# Edits to a nanobody directed at the KH-like domain of Der

The target is the KH-like domain of the GTPase Der from Bacillus licheniformis.

Target sequence: MRVQTNILNDIIMDAVAMNPTPTHNGNRLKIYYATQVAVKPPTFVVFVNDPELMHFSYERFLENRIRDAFGFEGTPIRIFARARK

Starting nanobody, numbered sequentially rather than by an antibody scheme: EVQLVESGGGLVQPGGSLTLSCAASGFTLRNKEVAWYRQAPGKKRELVAGINTKGRGTYMDSVKGRFTISRDNAKNSVYLQMNSLRAEDTAVYYCATPLRDSSSSYVSSGPILWGQGTLVTVSS

The two are predicted to dock like this:
């Protein structure tokens, strides 16, 4: 299943509003934008300022928000952070 | 048998401090990310802080500046130093780690190992 990118980004931004991103030494994980890069399994890239700020626990939170929003129960999905350009 | 065991919870006055410990047995934490979560009565479990394999701590806004996460690989343990405690910090605190190696660029669906929890009560 391929999701619409604007809906994906709305889900991500709503999730961040509910549960703000973590910080390290005053540096906040910033999520700029997300996109789907594969469908089997559904795979999402989240572009961030610093991938080292993306801890597994926050990745799991985002994964669950995406799973709930698009109905991927029982489906493995992949999500990973990449630095923006 | 693999497990995480939290300890160090207790009753403390507002403004006080506690140190929580999370000890692993049956496996090594050296190559594992670890997170602390908490659950207050009637609320969903929430992330508090995490520590990566290199010892970098990350913190949610509700606790940054007051809590410090650290690891001691020789003792196979992770710690949460909690300072300037407030009533809203009252919760059962859990440590957790993924059963598979975590990657900073990669989250696969996989089981998370949870500890049994330790109760922290902040009350005057």
């Amino acid at each position: 299943m391929r999701v619409q990118t604007n809906i994906l980004n709305d889900i991500i931004m709503d999730a961040v509003a509910m549960n703000p991103t973590p910080t390290h030494n005053g540096n906040r994980l910033k999520i700029y934008y997300a996109t789907q890069v594969a469908v089997k399994p559904p795979t999402f890239v989240v572009f961030v300022n610093d991938p080292e700020l993306m801890h597994f626990s926050y990745e799991r939170f985002l994964e669950n928000r995406i799973r709930d929003a698009f109905g991927f129960e029982g489906t493995p999905i992949r999500i990973f952070a990449r630095a923006r350009k | 048998e693999v497990q995480l065991v939290e300890s160090g919870g207790g009753l403390v006055q507002p403004g006080g401090s506690l140190t929580l410990s999370c000890a692993a047995s049956g496996f090594t934490l050296r190559n594992k990310e670890v997170a602390w979560y908490r659950q207050a009565p009637g609320k969903k479990r929430e992330l508090v802080a995490g520590i990566n394999t290199k010892g970098r701590g990350t913190y949610m806004d509700s606790v940054k500046g007051r809590f410090t996460i650290s690891r001691d690989n020789a003792k196979n343990s992770v710690y949460l130093q909690m300072n300037s405690l407030r009533a809203e910090d009252t919760a059962v605190y859990y440590c957790a780690t993924p059963l598979r190696d975590s990657s900073s660029s990669y989250v696969s669906s996989g089981p998370i190992l949870w500890g049994q929890g330790t109760l922290v009560t902040v009350s005057s």

Every structure and effect on binding described here comes from computation, not experiment.

## 1. R to I at position 56

The variant with R to I at position 56, in CDR2, shows better predicted binding and becomes the running best. Isoleucine keeps arginine's packing against target H24 and E52 but gives up its salt bridge to target D50, and binder K64 loses contact with target T23. Nonpolar packing may matter more here than the charge pair.

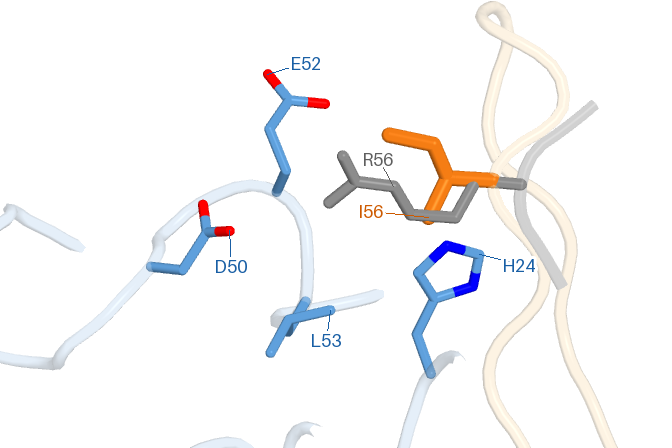
R to I at position 56, with the old side chain gray, the new one orange and target H24, D50, E52 and L53 blue. In every panel, a dashed line is a polar contact in that particular model; the text follows the consensus of the predictions, so the two can differ.

## 2. Positions 51, 98 and 105

The mutant combining I to S at position 51, P to I at position 98 and S to V at position 105 should bind less avidly than the running best. Beforehand, binder I51 makes a backbone hydrogen bond to target H55, binder P98 rests on target F56, and binder S105 has no lasting contact. The variant cannot be placed reliably, and no single edit can be blamed.

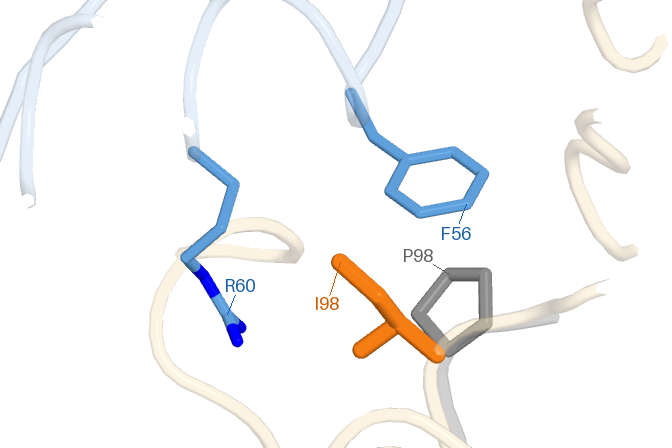
P to I at position 98, with target F56 and R60.

## 3. Y to F at position 59

For Y to F at position 59, in CDR2, the predicted effect on binding is neutral, and the edit is not kept. The main-chain hydrogen bond with target T23 persists and another backbone bond to it appears, while binder T58 stops packing against it. The tyrosine hydroxyl seems dispensable.

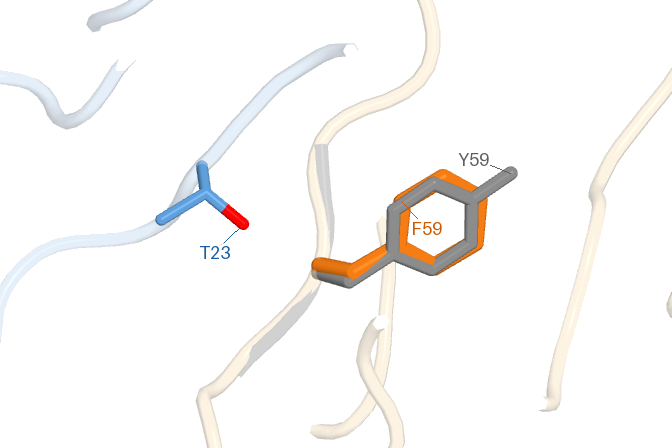
Y to F at position 59, with target T23.

## 4. I to Q at position 112

With I to Q at position 112, in CDR3, predicted affinity sinks far below that of the running best. Isoleucine lies against target F56 and R60, whereas the glutamine variant has no dependable pose. A polar amide is probably a poor partner for the aromatic ring.

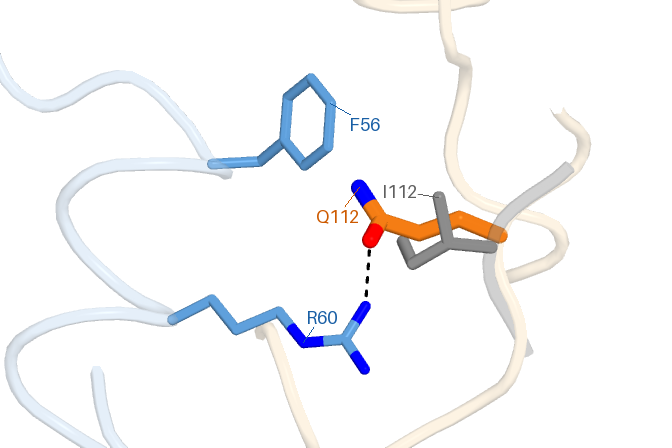
I to Q at position 112, with target F56 and R60.

## 5. S to T at position 105

The edit S to T at position 105, in CDR3, seems not to matter for predicted binding and is dropped. Serine has no stable contact and threonine only grazes target F80, suggesting a peripheral position.

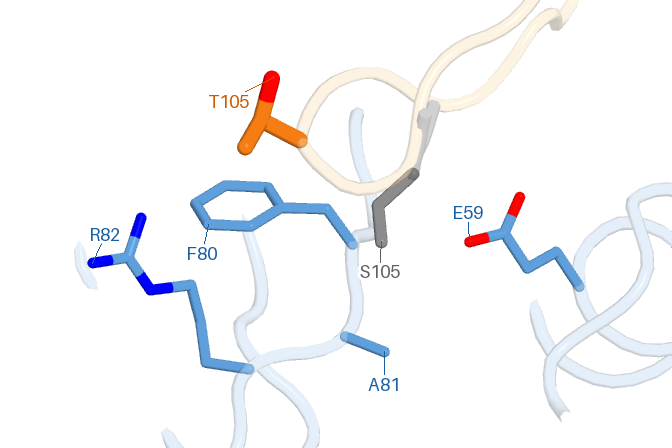
S to T at position 105, with target E59, F80, A81 and R82.

## 6. V to N at position 34

Modelled binding is impaired by V to N at position 34, in CDR1. Valine bonds to target H55 through its backbone, and no clear pose emerges for the variant. This side chain usually faces the nanobody core, so asparagine may unsettle the fold beneath the interface.

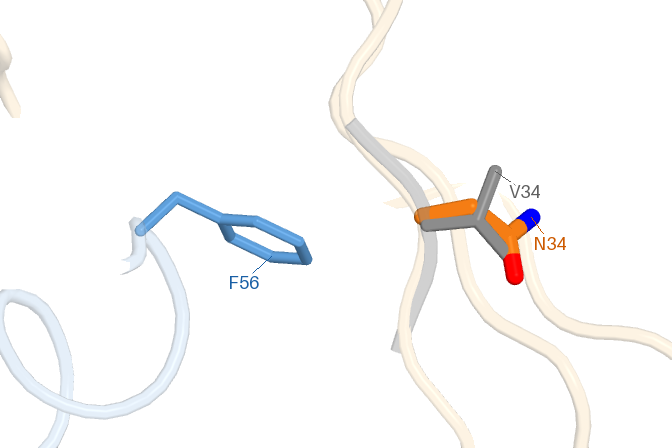
V to N at position 34, with target F56.

## 7. P to K at position 98

The variant with P to K at position 98, in CDR3, shows poorer predicted binding. Proline sits against target F56, while the lysine variant's placement is uncertain. Both variants that replace this proline fare worse, consistent with a preference for its compact, rigid ring.

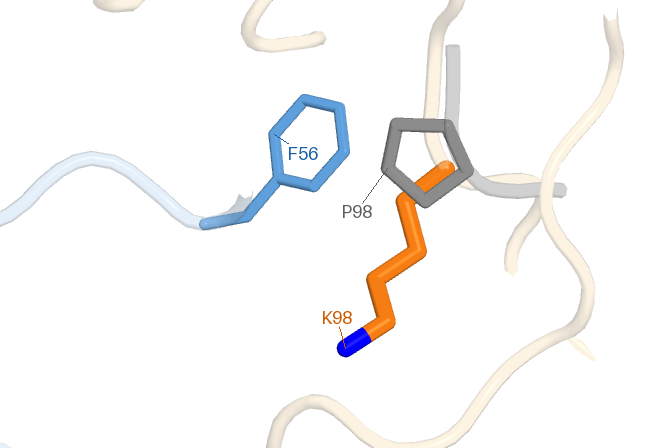
P to K at position 98, with target F56.

## 8. Y to T at position 59

The mutant with Y to T at position 59 should bind far more avidly than the running best, and replaces it. The main-chain bond with target T23 remains, but contacts around target H55 rearrange. Binder N52 and T58 now pack against it and the binder I56 backbone bonds to it, while binder V34 and I51 lose their backbone bonds to it. Since phenylalanine changes little, trading the ring for a small β-branched residue may be what lets CDR2 settle better.

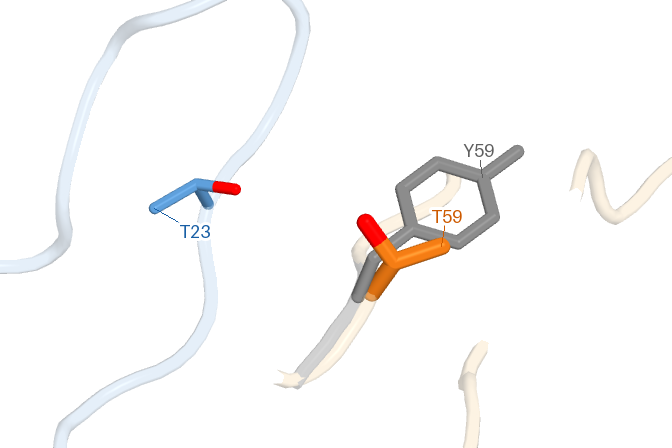
Y to T at position 59, with target T23.

## 9. Positions 58, 101 and 108

For T to I at position 58, D to E at position 101 and S to T at position 108 together, the binding prediction is favorable, and all three are carried forward. Binder I58 covers target P22, T23, L53 and H55 as threonine does, and position 101 stays out of steady contact. Position 108 gives up packing with target E59 and a backbone bond to target R60. Binder S109 gains a hydrogen bond to target E63, while binder I56 loses its bond to target H55. Isoleucine plausibly suits the nonpolar proline and leucine, but its contribution is not isolated.

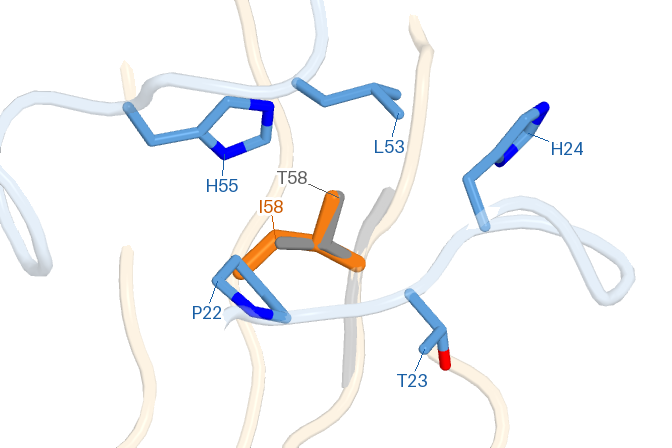
T to I at position 58, with target P22, T23, H24, L53 and H55.

## 10. I to E at position 112

With I to E at position 112, affinity is expected to fall far below that of the running best. Glutamate forms a salt bridge with target R60 but forfeits the packing against target F56 and R60. The charge pair apparently cannot replace that nonpolar contact.

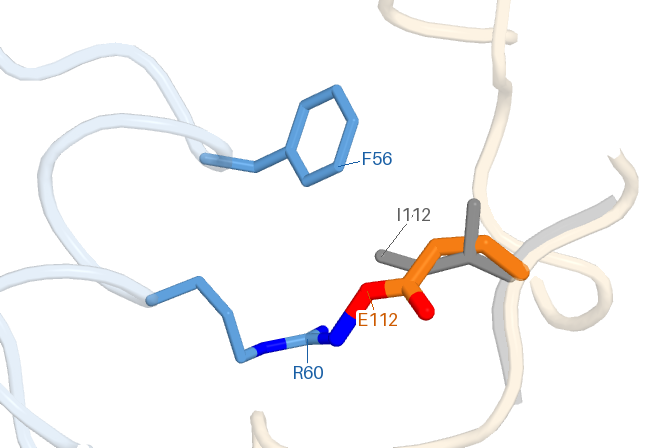
I to E at position 112, with target F56 and R60.

## 11. I to Y at position 112

The edit I to Y at position 112 seems to hurt predicted binding greatly. Tyrosine still meets target F56 and R60, although binder N52 loses its hydrogen bond to the backbone of target E52. The local contacts do not explain so large a drop; shape may matter as well as polarity.

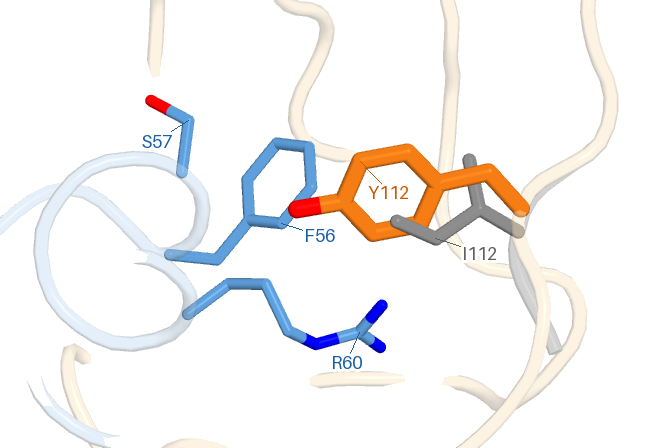
I to Y at position 112, with target F56, S57 and R60.

## 12. I to V at position 56

Computed binding is impaired by I to V at position 56. Valine, one carbon smaller, keeps contact with target H24 but no longer reaches target E52, suggesting that isoleucine's extra length is useful.

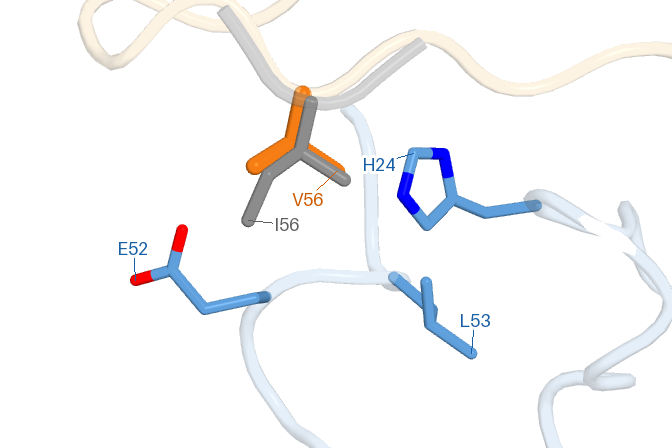
I to V at position 56, with target H24, E52 and L53.

## 13. Positions 33, 56 and 108

The variant with E to Q at position 33, I to K at position 56 and T to S at position 108 shows poorer predicted binding. Binder Q33 preserves the contacts with target H55 and F56, and position 108 remains unengaged. Binder K56 keeps the packing and adds salt bridges to target D50 and E52, but target E52 loses its hydrogen bonds from binder N52 and its packing with binder K54. Lysine may displace better partners, though the edits cannot be separated.

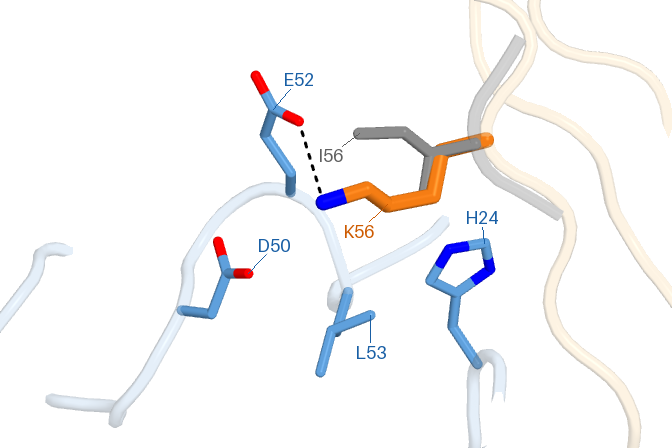
I to K at position 56, with target H24, D50, E52 and L53.

## 14. I to E at position 56

The mutant with I to E at position 56 should bind far less avidly than the running best. Isoleucine rests on target H24 and E52, whereas the glutamate variant yields no trustworthy pose. Repulsion from the acidic target D50 and E52 is a likely cause.

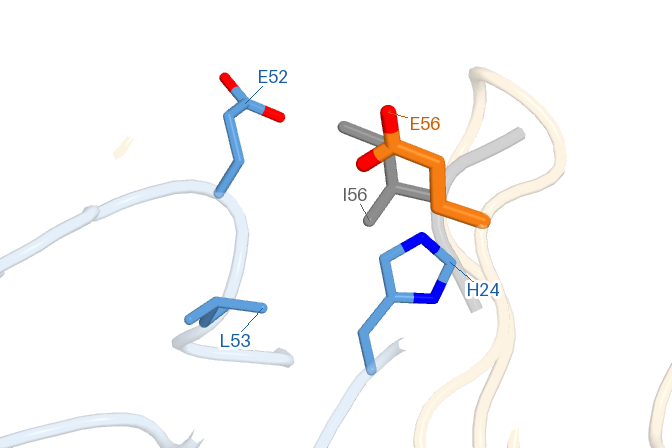
I to E at position 56, with target H24, E52 and L53.

## 15. Positions 56, 96 and 108

For I to W at position 56, A to V at position 96 and T to E at position 108 together, the binding prediction is strongly unfavorable. Binder W56 keeps target H24 but trades target E52 for L53. Binder V96 presses on target F56, which alanine only brushes, and binder E108 skims target E59, I79 and F80. Binder V107 gains contact with target E59, but binder N52 loses its bond to the target E52 backbone and binder I58 leaves target L53. Added bulk may crowd the interface, though no edit is isolated.

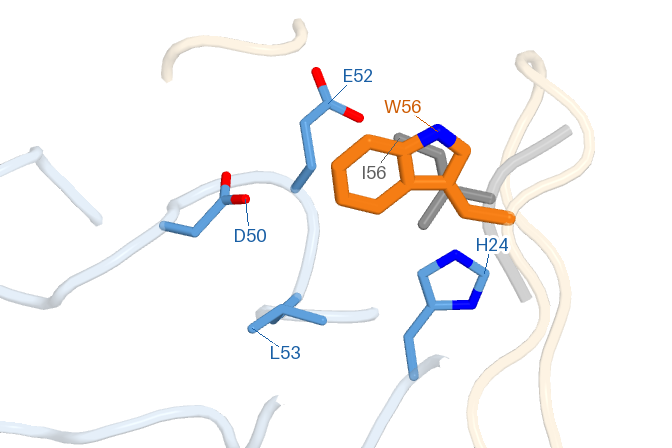
I to W at position 56, with target H24, D50, E52 and L53.

## 16. K to S at position 54

With K to S at position 54, in CDR2, predicted affinity drops below that of the running best. Lysine lies along target E52 and forms a salt bridge with it; serine hardly reaches it, and binder I56 also loses that contact. A long, positive side chain appears well placed here.

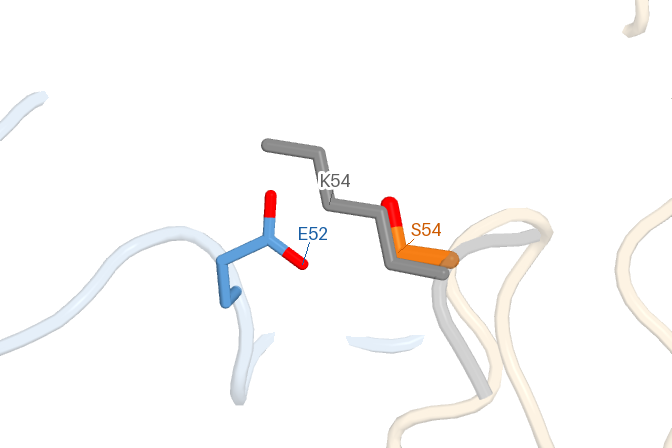
K to S at position 54, with target E52.

## 17. A to F at position 96

The edit A to F at position 96, in CDR3, seems to hurt modelled binding severely. Phenylalanine turns a glancing contact with target F56 into full packing, and binder T59 gains a backbone bond to target T23. However, binder A35 loses target F56 and binder G110 loses its backbone bond to target R60. The ring may wedge the surfaces apart.

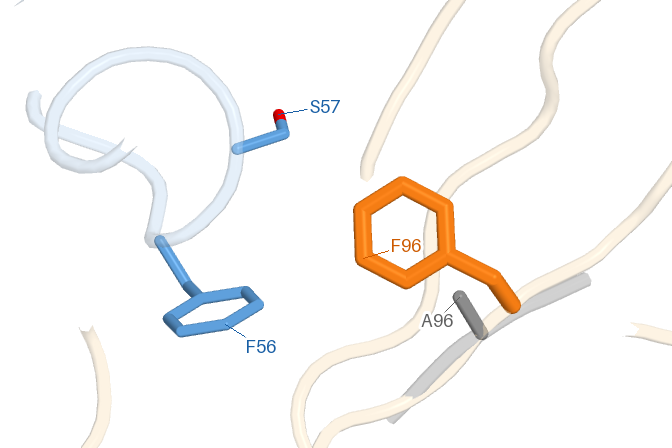
A to F at position 96, with target F56 and S57.

## 18. T to P at position 59

Predicted binding is greatly impaired by T to P at position 59. Threonine pairs backbone to backbone with target T23, and the proline variant cannot be positioned with confidence. Proline lacks an amide hydrogen and constrains the chain, which probably prevents this pairing.

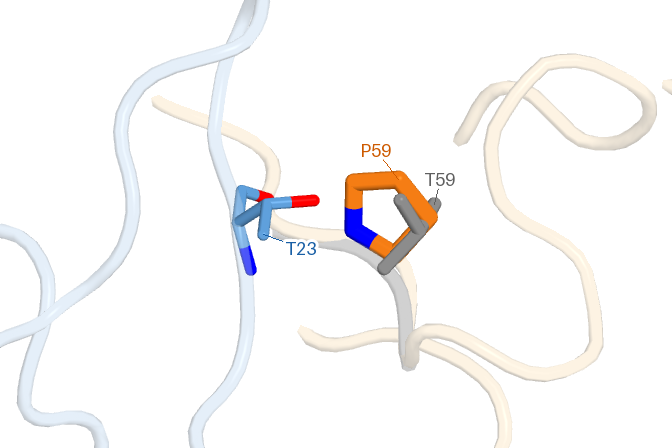
T to P at position 59, laid onto the earlier design's pose, with target T23.

## The overall best and what the target favors

Variant 9 is the overall best, with a confidently modelled interface and far better predicted binding than the start. Its edits leave binder I56, I58, T59, E101 and T108.

Final sequence: EVQLVESGGGLVQPGGSLTLSCAASGFTLRNKEVAWYRQAPGKKRELVAGINTKGIGITMDSVKGRFTISRDNAKNSVYLQMNSLRAEDTAVYYCATPLRESSSSYVTSGPILWGQGTLVTVSS

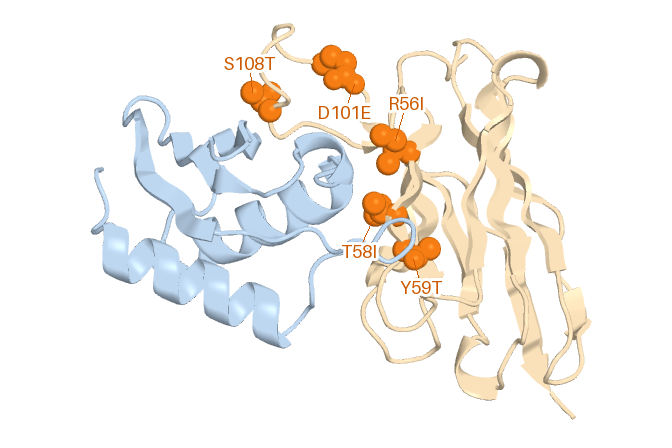
The final complex, with the target pale blue, the binder pale orange and side chains that differ from the start as orange spheres.

The predictions favor compact, nonpolar side chains around target F56: binder A35, A96, P98 and especially I112, which also meets target R60. Binder E33 adds packing and a hydrogen bond to the target F56 backbone, while binder S109 and G110 bond to target E63 and R60.

In CDR2, they favor isoleucine at position 56, lysine at 54 joining binder N52 against target E52, and threonine at 59 with its backbone paired to target T23. Isoleucine at 58 fits the patch around target P22 and L53, though its support comes only from a combined variant.

They disfavor proline at 59, a shorter or charged residue at 56, a bulky one at 96, a polar or aromatic one at 112, and asparagine at 34. New salt bridges are not predicted to help when they come at the cost of existing packing or hydrogen bonds.